# Designing a minibinder against a COG4315 lipoprotein

An exposed protein strand poses a double problem: a partner must match its backbone hydrogen bonds while fitting the side chains around it. The target here, a COG4315 family predicted lipoprotein from Actinopolymorpha cephalotaxi (possibly a single domain), presents such a strand beside a short helix, mixing greasy and polar groups. Structures and outcomes alike are computed, with binding judged from modelled interfaces rather than measured.

Target: MVRTVEIKGHSRFLADYRGATLYTSTGPVNAKGPLCTGSCTSVWHPVLVHSAGLRDPGGLGVRIGTLDRPGGLHQLAVNGHRAYTFVDDTKPGQLTGDGFITGGLSGQTHTWRAVRVSPRAPARVVFTPK

Starting binder, 74 residues: MIVTVILASGEKLEAPADVSIKDGRLFVIVFVKYEGKDYELKDDRPYEESFKGKKIQFVIDDPRLPVNVLFTLQ

Modelled complex:
Amino acid sequence: MVRTVEIKGHSRFLADYRGATLYTSTGPVNAKGPLCTGSCTSVWHPVLVHSAGLRDPGGLGVRIGTLDRPGGLHQLAVNGHRAYTFVDDTKPGQLTGDGFITGGLSGQTHTWRAVRVSPRAPARVVFTPK
Amino acid sequence: MIVTVILASGEKLEAPADVSIKDGRLFVIVFVKYEGKDYELKDDRPYEESFKGKKIQFVIDDPRLPVNVLFTLQ
């Protein structure tokens, strides 16, 4: 289950069930965003889902999908980019990962952005298989 | 300067670091005291001008103590 979190100033952001803001990173040449593995996952925590296919409920203003990870795991994807939460977001609605730059992942630079959703997005969203 | 260091376990520390740019590369050296030992951890990566003023996650995959170094680049 994921939810939307309204931040003061009427912006809404995608978050996990705990209210931790979701981030994606779009490198200059890759629509899938970085695959964070090993020690990288101590900073950017992958948002895992139980199914390789998810039905997009609509109304979010972003496209929902999944991408595979090593070990047979499935990661939530937003607009084709892998979704993560950020280690220093310790309270719901924090956006402290927004604007971070990660250098050296697969030799590419990646900029992290909080996932903004439609201001009309429902407060709670359940992504169902297929 | 003092930077945030995140260990593979998720544990956070603060540590002194030297951050410099030379020949188009960003160099980071961090001096970590952990479990009674001193580590000098360092690496370098390509530098881009767009990094100036930005929050940086710099990975140092040292087998003795893998870390992520978080700092704002002046």

The binder's fifth strand pairs with the target strand at Ile101, while its first and sixth strands meet the target helix around Ser42 and Val43. Every edited residue belongs to the binder.

## Candidate 1

The edit is aspartate in place of Gln57, a fifth-strand residue that packs against target Val43, Phe100 and Thr102 and hydrogen-bonds to Trp44, Thr102 and the Ile101 backbone. The candidate ranks lower than the starting design. Aspartate keeps the Trp44 and backbone bonds but loses Val43, Phe100 and the Thr102 bond, probably because it is too short.

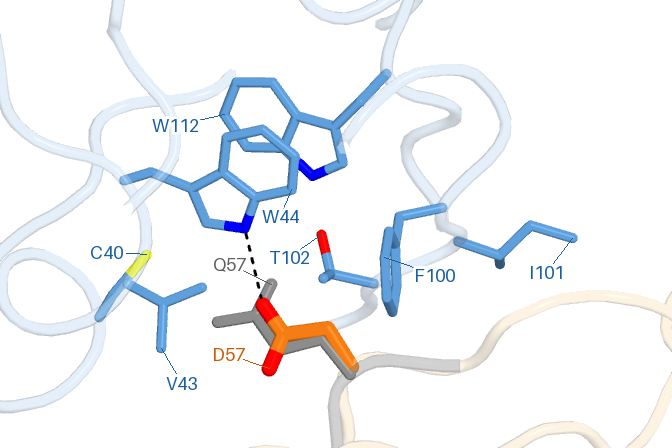
Aspartate in place of Gln57 near target Val43, Trp44, Phe100 and Thr102, with the old side chain gray, the new one orange and target residues blue. These views use one predicted model apiece and draw its polar contacts as dashes; the description keeps to bonds found in a majority of the models.

## Candidate 2

This candidate has proline in place of Met1, alanine in place of Lys22 and threonine in place of Ile29, all positions without steady target contact. It is a better predicted binder and becomes the best design so far. The new residues make no steady contact either, so the interface does not explain the gain.

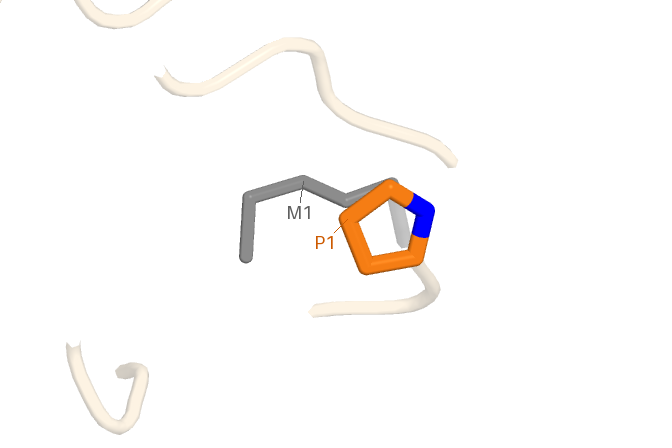
Proline in place of Met1, with no target residue near enough to draw.

## Candidate 3

The edits are serine in place of Val59, which rests on target Leu105, and tyrosine in place of sixth-strand Asn68, which bonds to the target's Ser39 backbone and touches Val43. The result ranks far lower. Tyrosine engages target Ser39, Cys40 and Val43, but serine loses Leu105 and binder Gln57 leaves Val43. Lost nonpolar packing or crowding at the helix could be responsible.

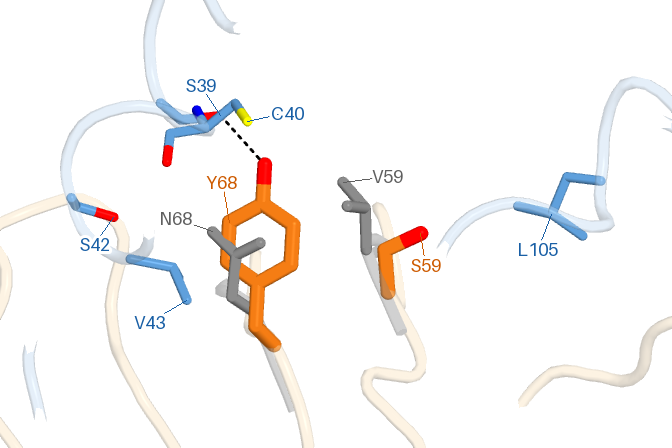
Tyrosine in place of Asn68 and serine in place of Val59, near target Ser39, Cys40, Val43 and Leu105.

## Candidate 4

Here we have phenylalanine in place of Ile6, leucine in place of Glu48 and tyrosine in place of Leu70. The originals touch target Ser42 and Val43, bond to Thr109, and touch Val43 and Phe100, respectively. This is a much poorer predicted binder. No reliable complex emerges, leaving the cause open.

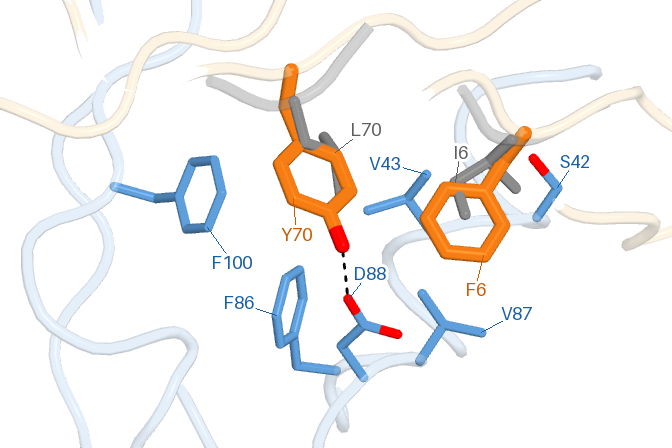
Phenylalanine in place of Ile6 and tyrosine in place of Leu70, near target Val43, Phe86 and Phe100.

## Candidate 5

The first strand receives glutamine in place of Ile6, which lies against target Ser42 and Val43, and glycine in place of Leu7, which grazes Ser42. The candidate ranks lower. Both new residues hydrogen-bond to Ser42, but position 6 gives up Val43, and glycine may loosen the strand.

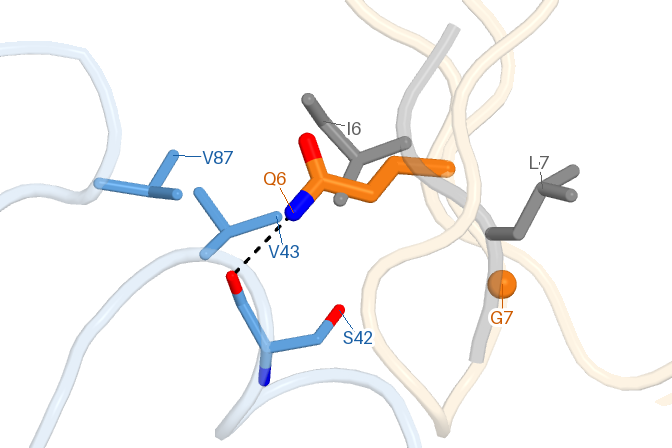
Glutamine in place of Ile6 and glycine in place of Leu7, near target Ser42 and Val43.

## Candidate 6

The edits put tyrosine in place of Arg45, a fourth-strand residue against target Gly104, and histidine in place of Phe51, a loop residue against Ile101 and Thr109. The pair ranks higher and is carried forward. Tyrosine lies on target Gly103, histidine keeps its predecessor's partners, and binder Val59 gains a backbone bond with Gly103. Longer strand pairing may explain the gain, though neither edit is isolated.

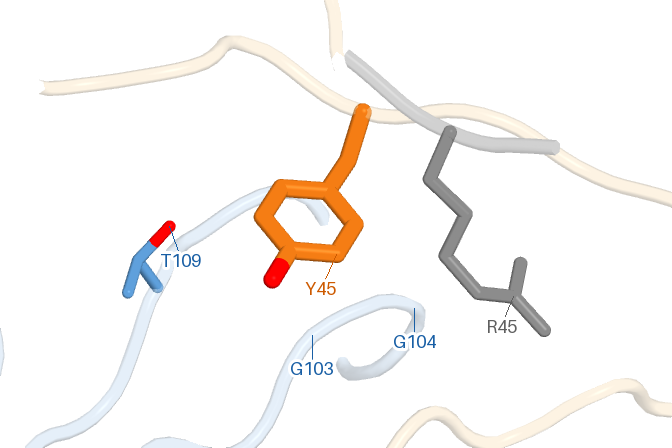
Tyrosine in place of Arg45, near target Gly103, Gly104 and Thr109.

## Candidate 7

Next come glutamine in place of Ala8, histidine in place of Val59 and isoleucine in place of Asn68. Ala8 meets target Ser39 and Ser42, Val59 meets Cys40 and Gly103, and Asn68 meets Ser39 and Val43. A far poorer predicted binder results, with no dependable placement on the target. Larger side chains may crowd the helix.

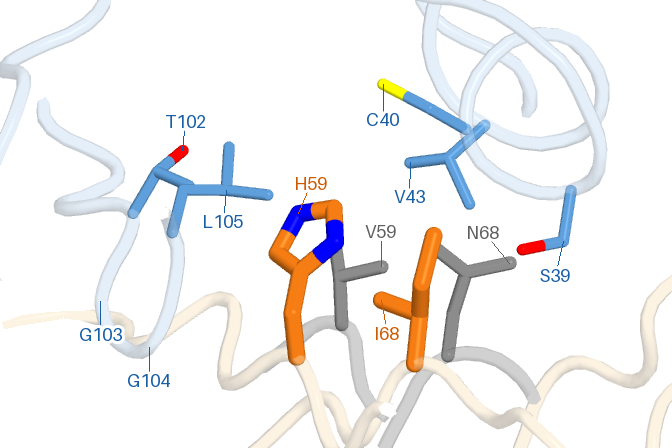
Histidine in place of Val59 and isoleucine in place of Asn68, near target Ser39, Cys40 and Gly103.

## Candidate 8

This candidate carries histidine in place of Gln57, aspartate in place of Phe58 and methionine in place of Asn68. Gln57 bridges the target's helix and strand, Phe58 brushes Gly103, and Asn68 bonds to Ser39. It ranks much lower. Histidine keeps the bond to target Trp44, but the Thr102 and Ser39 bonds disappear, and aspartate adds little contact. These polar losses plausibly contribute.

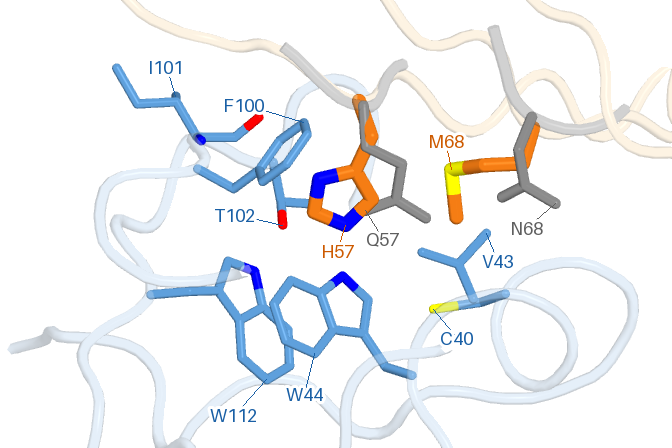
Histidine in place of Gln57 and methionine in place of Asn68, near target Val43, Trp44 and Thr102.

## Candidate 9

The only edit is leucine in place of Gln57, whose amide bonds to target Trp44 and Thr102. The candidate is a far poorer predicted binder. Leucine preserves the packing and backbone pairing but cannot make either side-chain bond. This pocket apparently needs polar partners as well as filling.

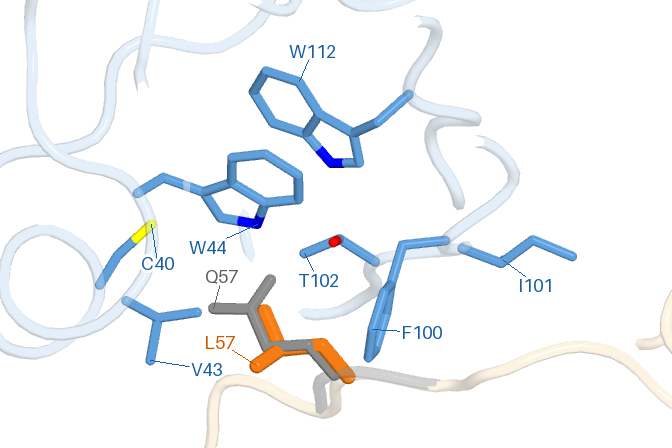
Leucine in place of Gln57, near target Trp44, Phe100 and Thr102.

## Candidate 10

The fourth strand takes tyrosine in place of Pro46, which only skims target Thr109. This ranks lower. The ring reaches target Gly107, but binder Val59 loses its backbone bond with Gly103, suggesting that the new contact disturbs strand pairing.

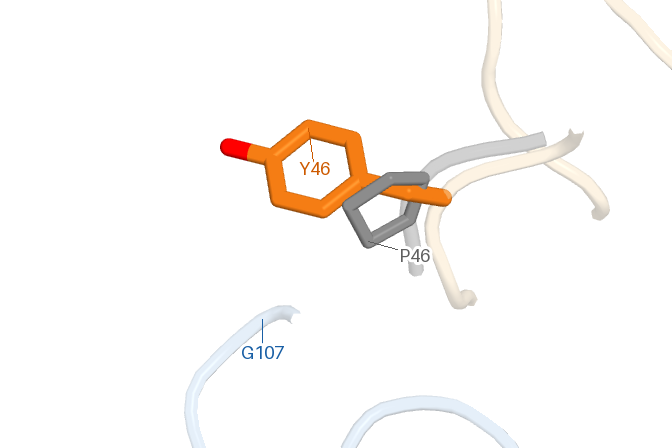
Tyrosine in place of Pro46, near target Gly107.

## Candidate 11

The edits are tyrosine in place of Ile6, leucine in place of Ile56 and alanine in place of Pro66. The originals contact target Val43, Ile101 and, faintly, Ser39, respectively. The ranking is essentially unchanged, and the edits are not kept. Tyrosine adds packing on target Val87 and a bond to Asp88, while leucine retains Ile101. Losing the bond between binder Val59 and target Gly103 may offset these gains.

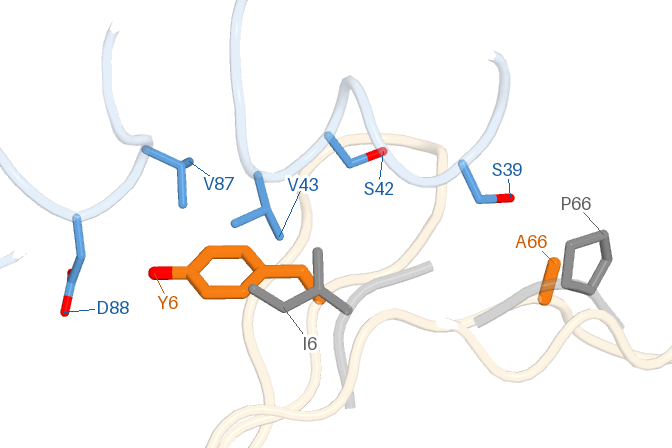
Tyrosine in place of Ile6 and alanine in place of Pro66, near target Ser39, Val43, Val87 and Asp88.

## Candidate 12

Consider aspartate in place of Ile56, which packs against target Ile101. The candidate ranks far lower. Aspartate hardly reaches Ile101 or Phe100, and a charge probably suits this greasy spot badly, whereas leucine preserves the packing in candidate 11.

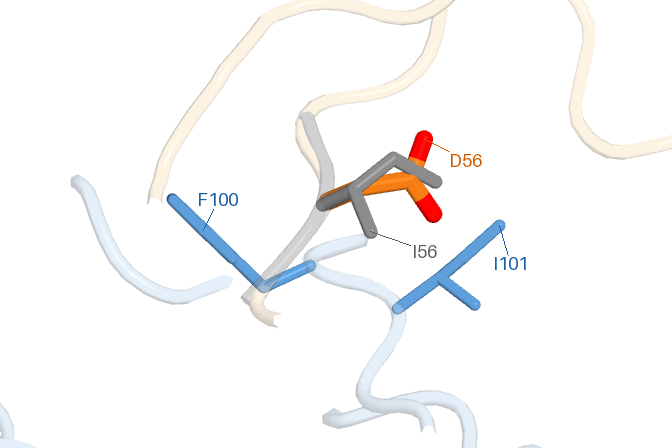
Aspartate in place of Ile56, near target Phe100 and Ile101.

## Candidate 13

Here the binder has glutamine in place of Phe58, leucine in place of Val67 and isoleucine in place of Asn68. The first two originals graze target Gly103 and Ser39, respectively, while Asn68 bonds to Ser39. It is a much poorer predicted binder, and its docking is uncertain. Isoleucine cannot supply asparagine's side-chain bond, although the other edits may matter too.

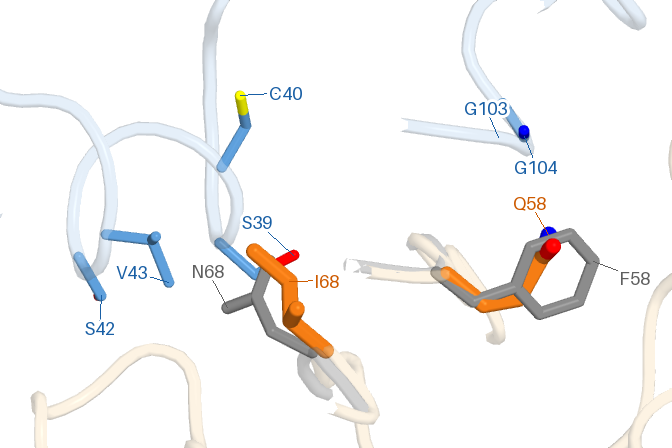
Isoleucine in place of Asn68 and glutamine in place of Phe58, near target Ser39, Val43 and Gly103.

## Candidate 14

The edits are tyrosine in place of Phe58, alanine in place of Pro66 and tyrosine in place of Asn68. Of the originals, only Asn68 makes firm contact, with target Ser39 and Val43. The combination ranks far lower and yields no trustworthy complex. Every candidate replacing Asn68 fares badly, which implicates it, though it is never edited alone.

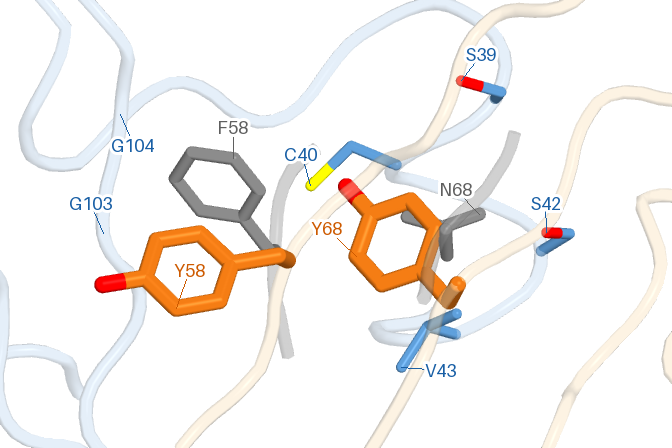
Tyrosine in place of both Asn68 and Phe58, near target Ser39, Val43 and Gly103.

## Candidate 15

This candidate has tyrosine in place of Ile6, tryptophan in place of Phe58 and leucine in place of Val59. The originals touch target Val43, skim Gly103, and meet Cys40 and Gly103, respectively. It ranks about level with the best design so far, which stays. Tyrosine again reaches target Val87 and Asp88, and tryptophan covers Thr102 and Gly103. Leucine shifts to Ser39 and loses the Gly103 backbone bond, so gains and losses may cancel.

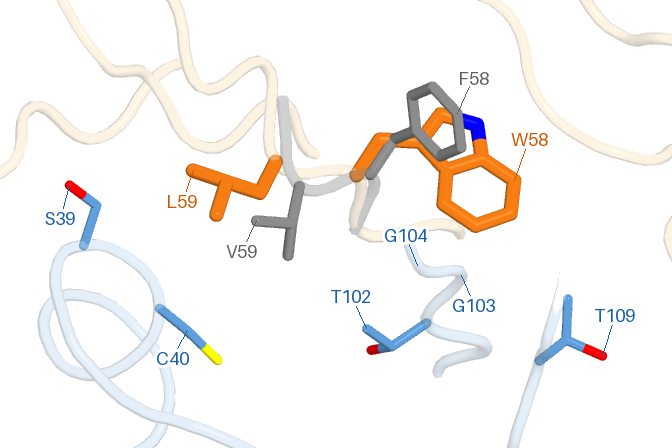
Leucine in place of Val59 and tryptophan in place of Phe58, near target Ser39, Cys40, Thr102 and Gly103.

## Candidate 16

The edit is glutamate in place of Tyr45, which lies on target Gly103. A poorer predicted binder results. Glutamate still touches Gly103, but binder Ala8 loses target Ser39 and Ser42. The glycine-rich surface probably offers little to compensate a partly buried carboxylate.

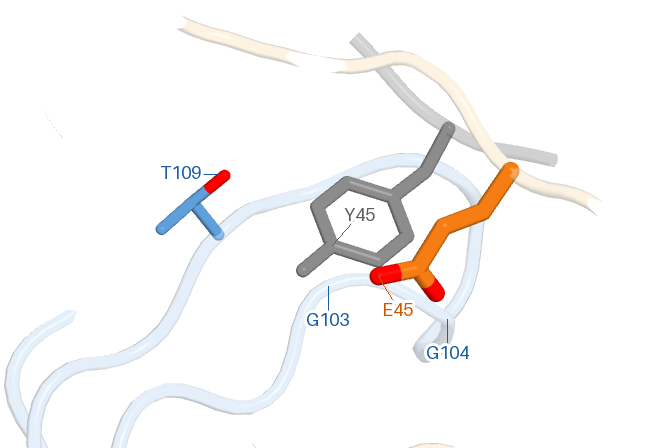
Glutamate in place of Tyr45, near target Gly103, Gly104 and Thr109.

## Candidate 17

The same position takes methionine in place of Tyr45, the ring resting on target Gly103. This ranks higher and is kept. Methionine spans target Gly103 and Thr109, while binder His51 releases Thr109. A flexible, uncharged chain may fit this surface better than a rigid ring or a carboxylate.

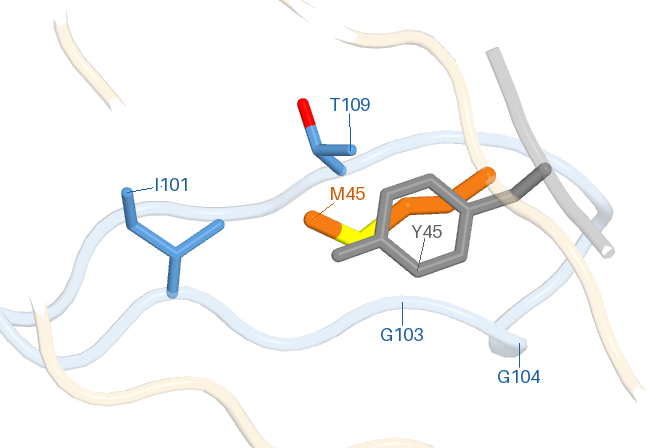
Methionine in place of Tyr45, near target Ile101, Gly103 and Thr109.

## The resulting design

Candidate 17 is the overall best, a far better predicted binder than the start, with a confidently modelled interface. It retains Pro1, Ala22, Thr29, Met45 and His51.

Final binder: PIVTVILASGEKLEAPADVSIADGRLFVTVFVKYEGKDYELKDDMPYEESHKGKKIQFVIDDPRLPVNVLFTLQ

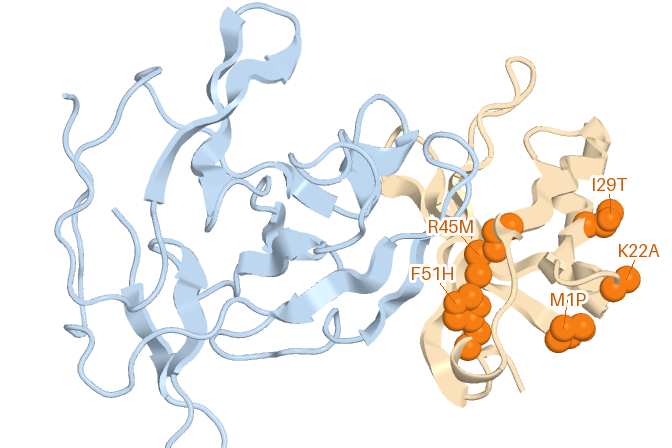
The final complex, with the target pale blue, the binder pale orange and side chains differing from the start as orange spheres.

## What this target wants

The predictions favor a binder strand, residues 55 to 59, paired with the backbone of target Ile101 and Gly103. Binder position 57 favors glutamine, which bonds to target Trp44 and Thr102 while packing on Val43 and Phe100. Position 56 favors a branched nonpolar side chain against target Ile101, and position 45 methionine over Gly103 and Thr109.

On the helix side, the models support keeping binder Asn68 and Val59, with nonpolar surface at positions 6 and 70 against target Val43, though this evidence comes from combined edits. Binder Lys12 retains a salt bridge to target Asp88, but its value is untested.

The predictions argue against acidic residues at binder positions 45, 56 and 57, a purely greasy residue at 57, tyrosine at 46, and extra contacts bought at the expense of backbone pairing.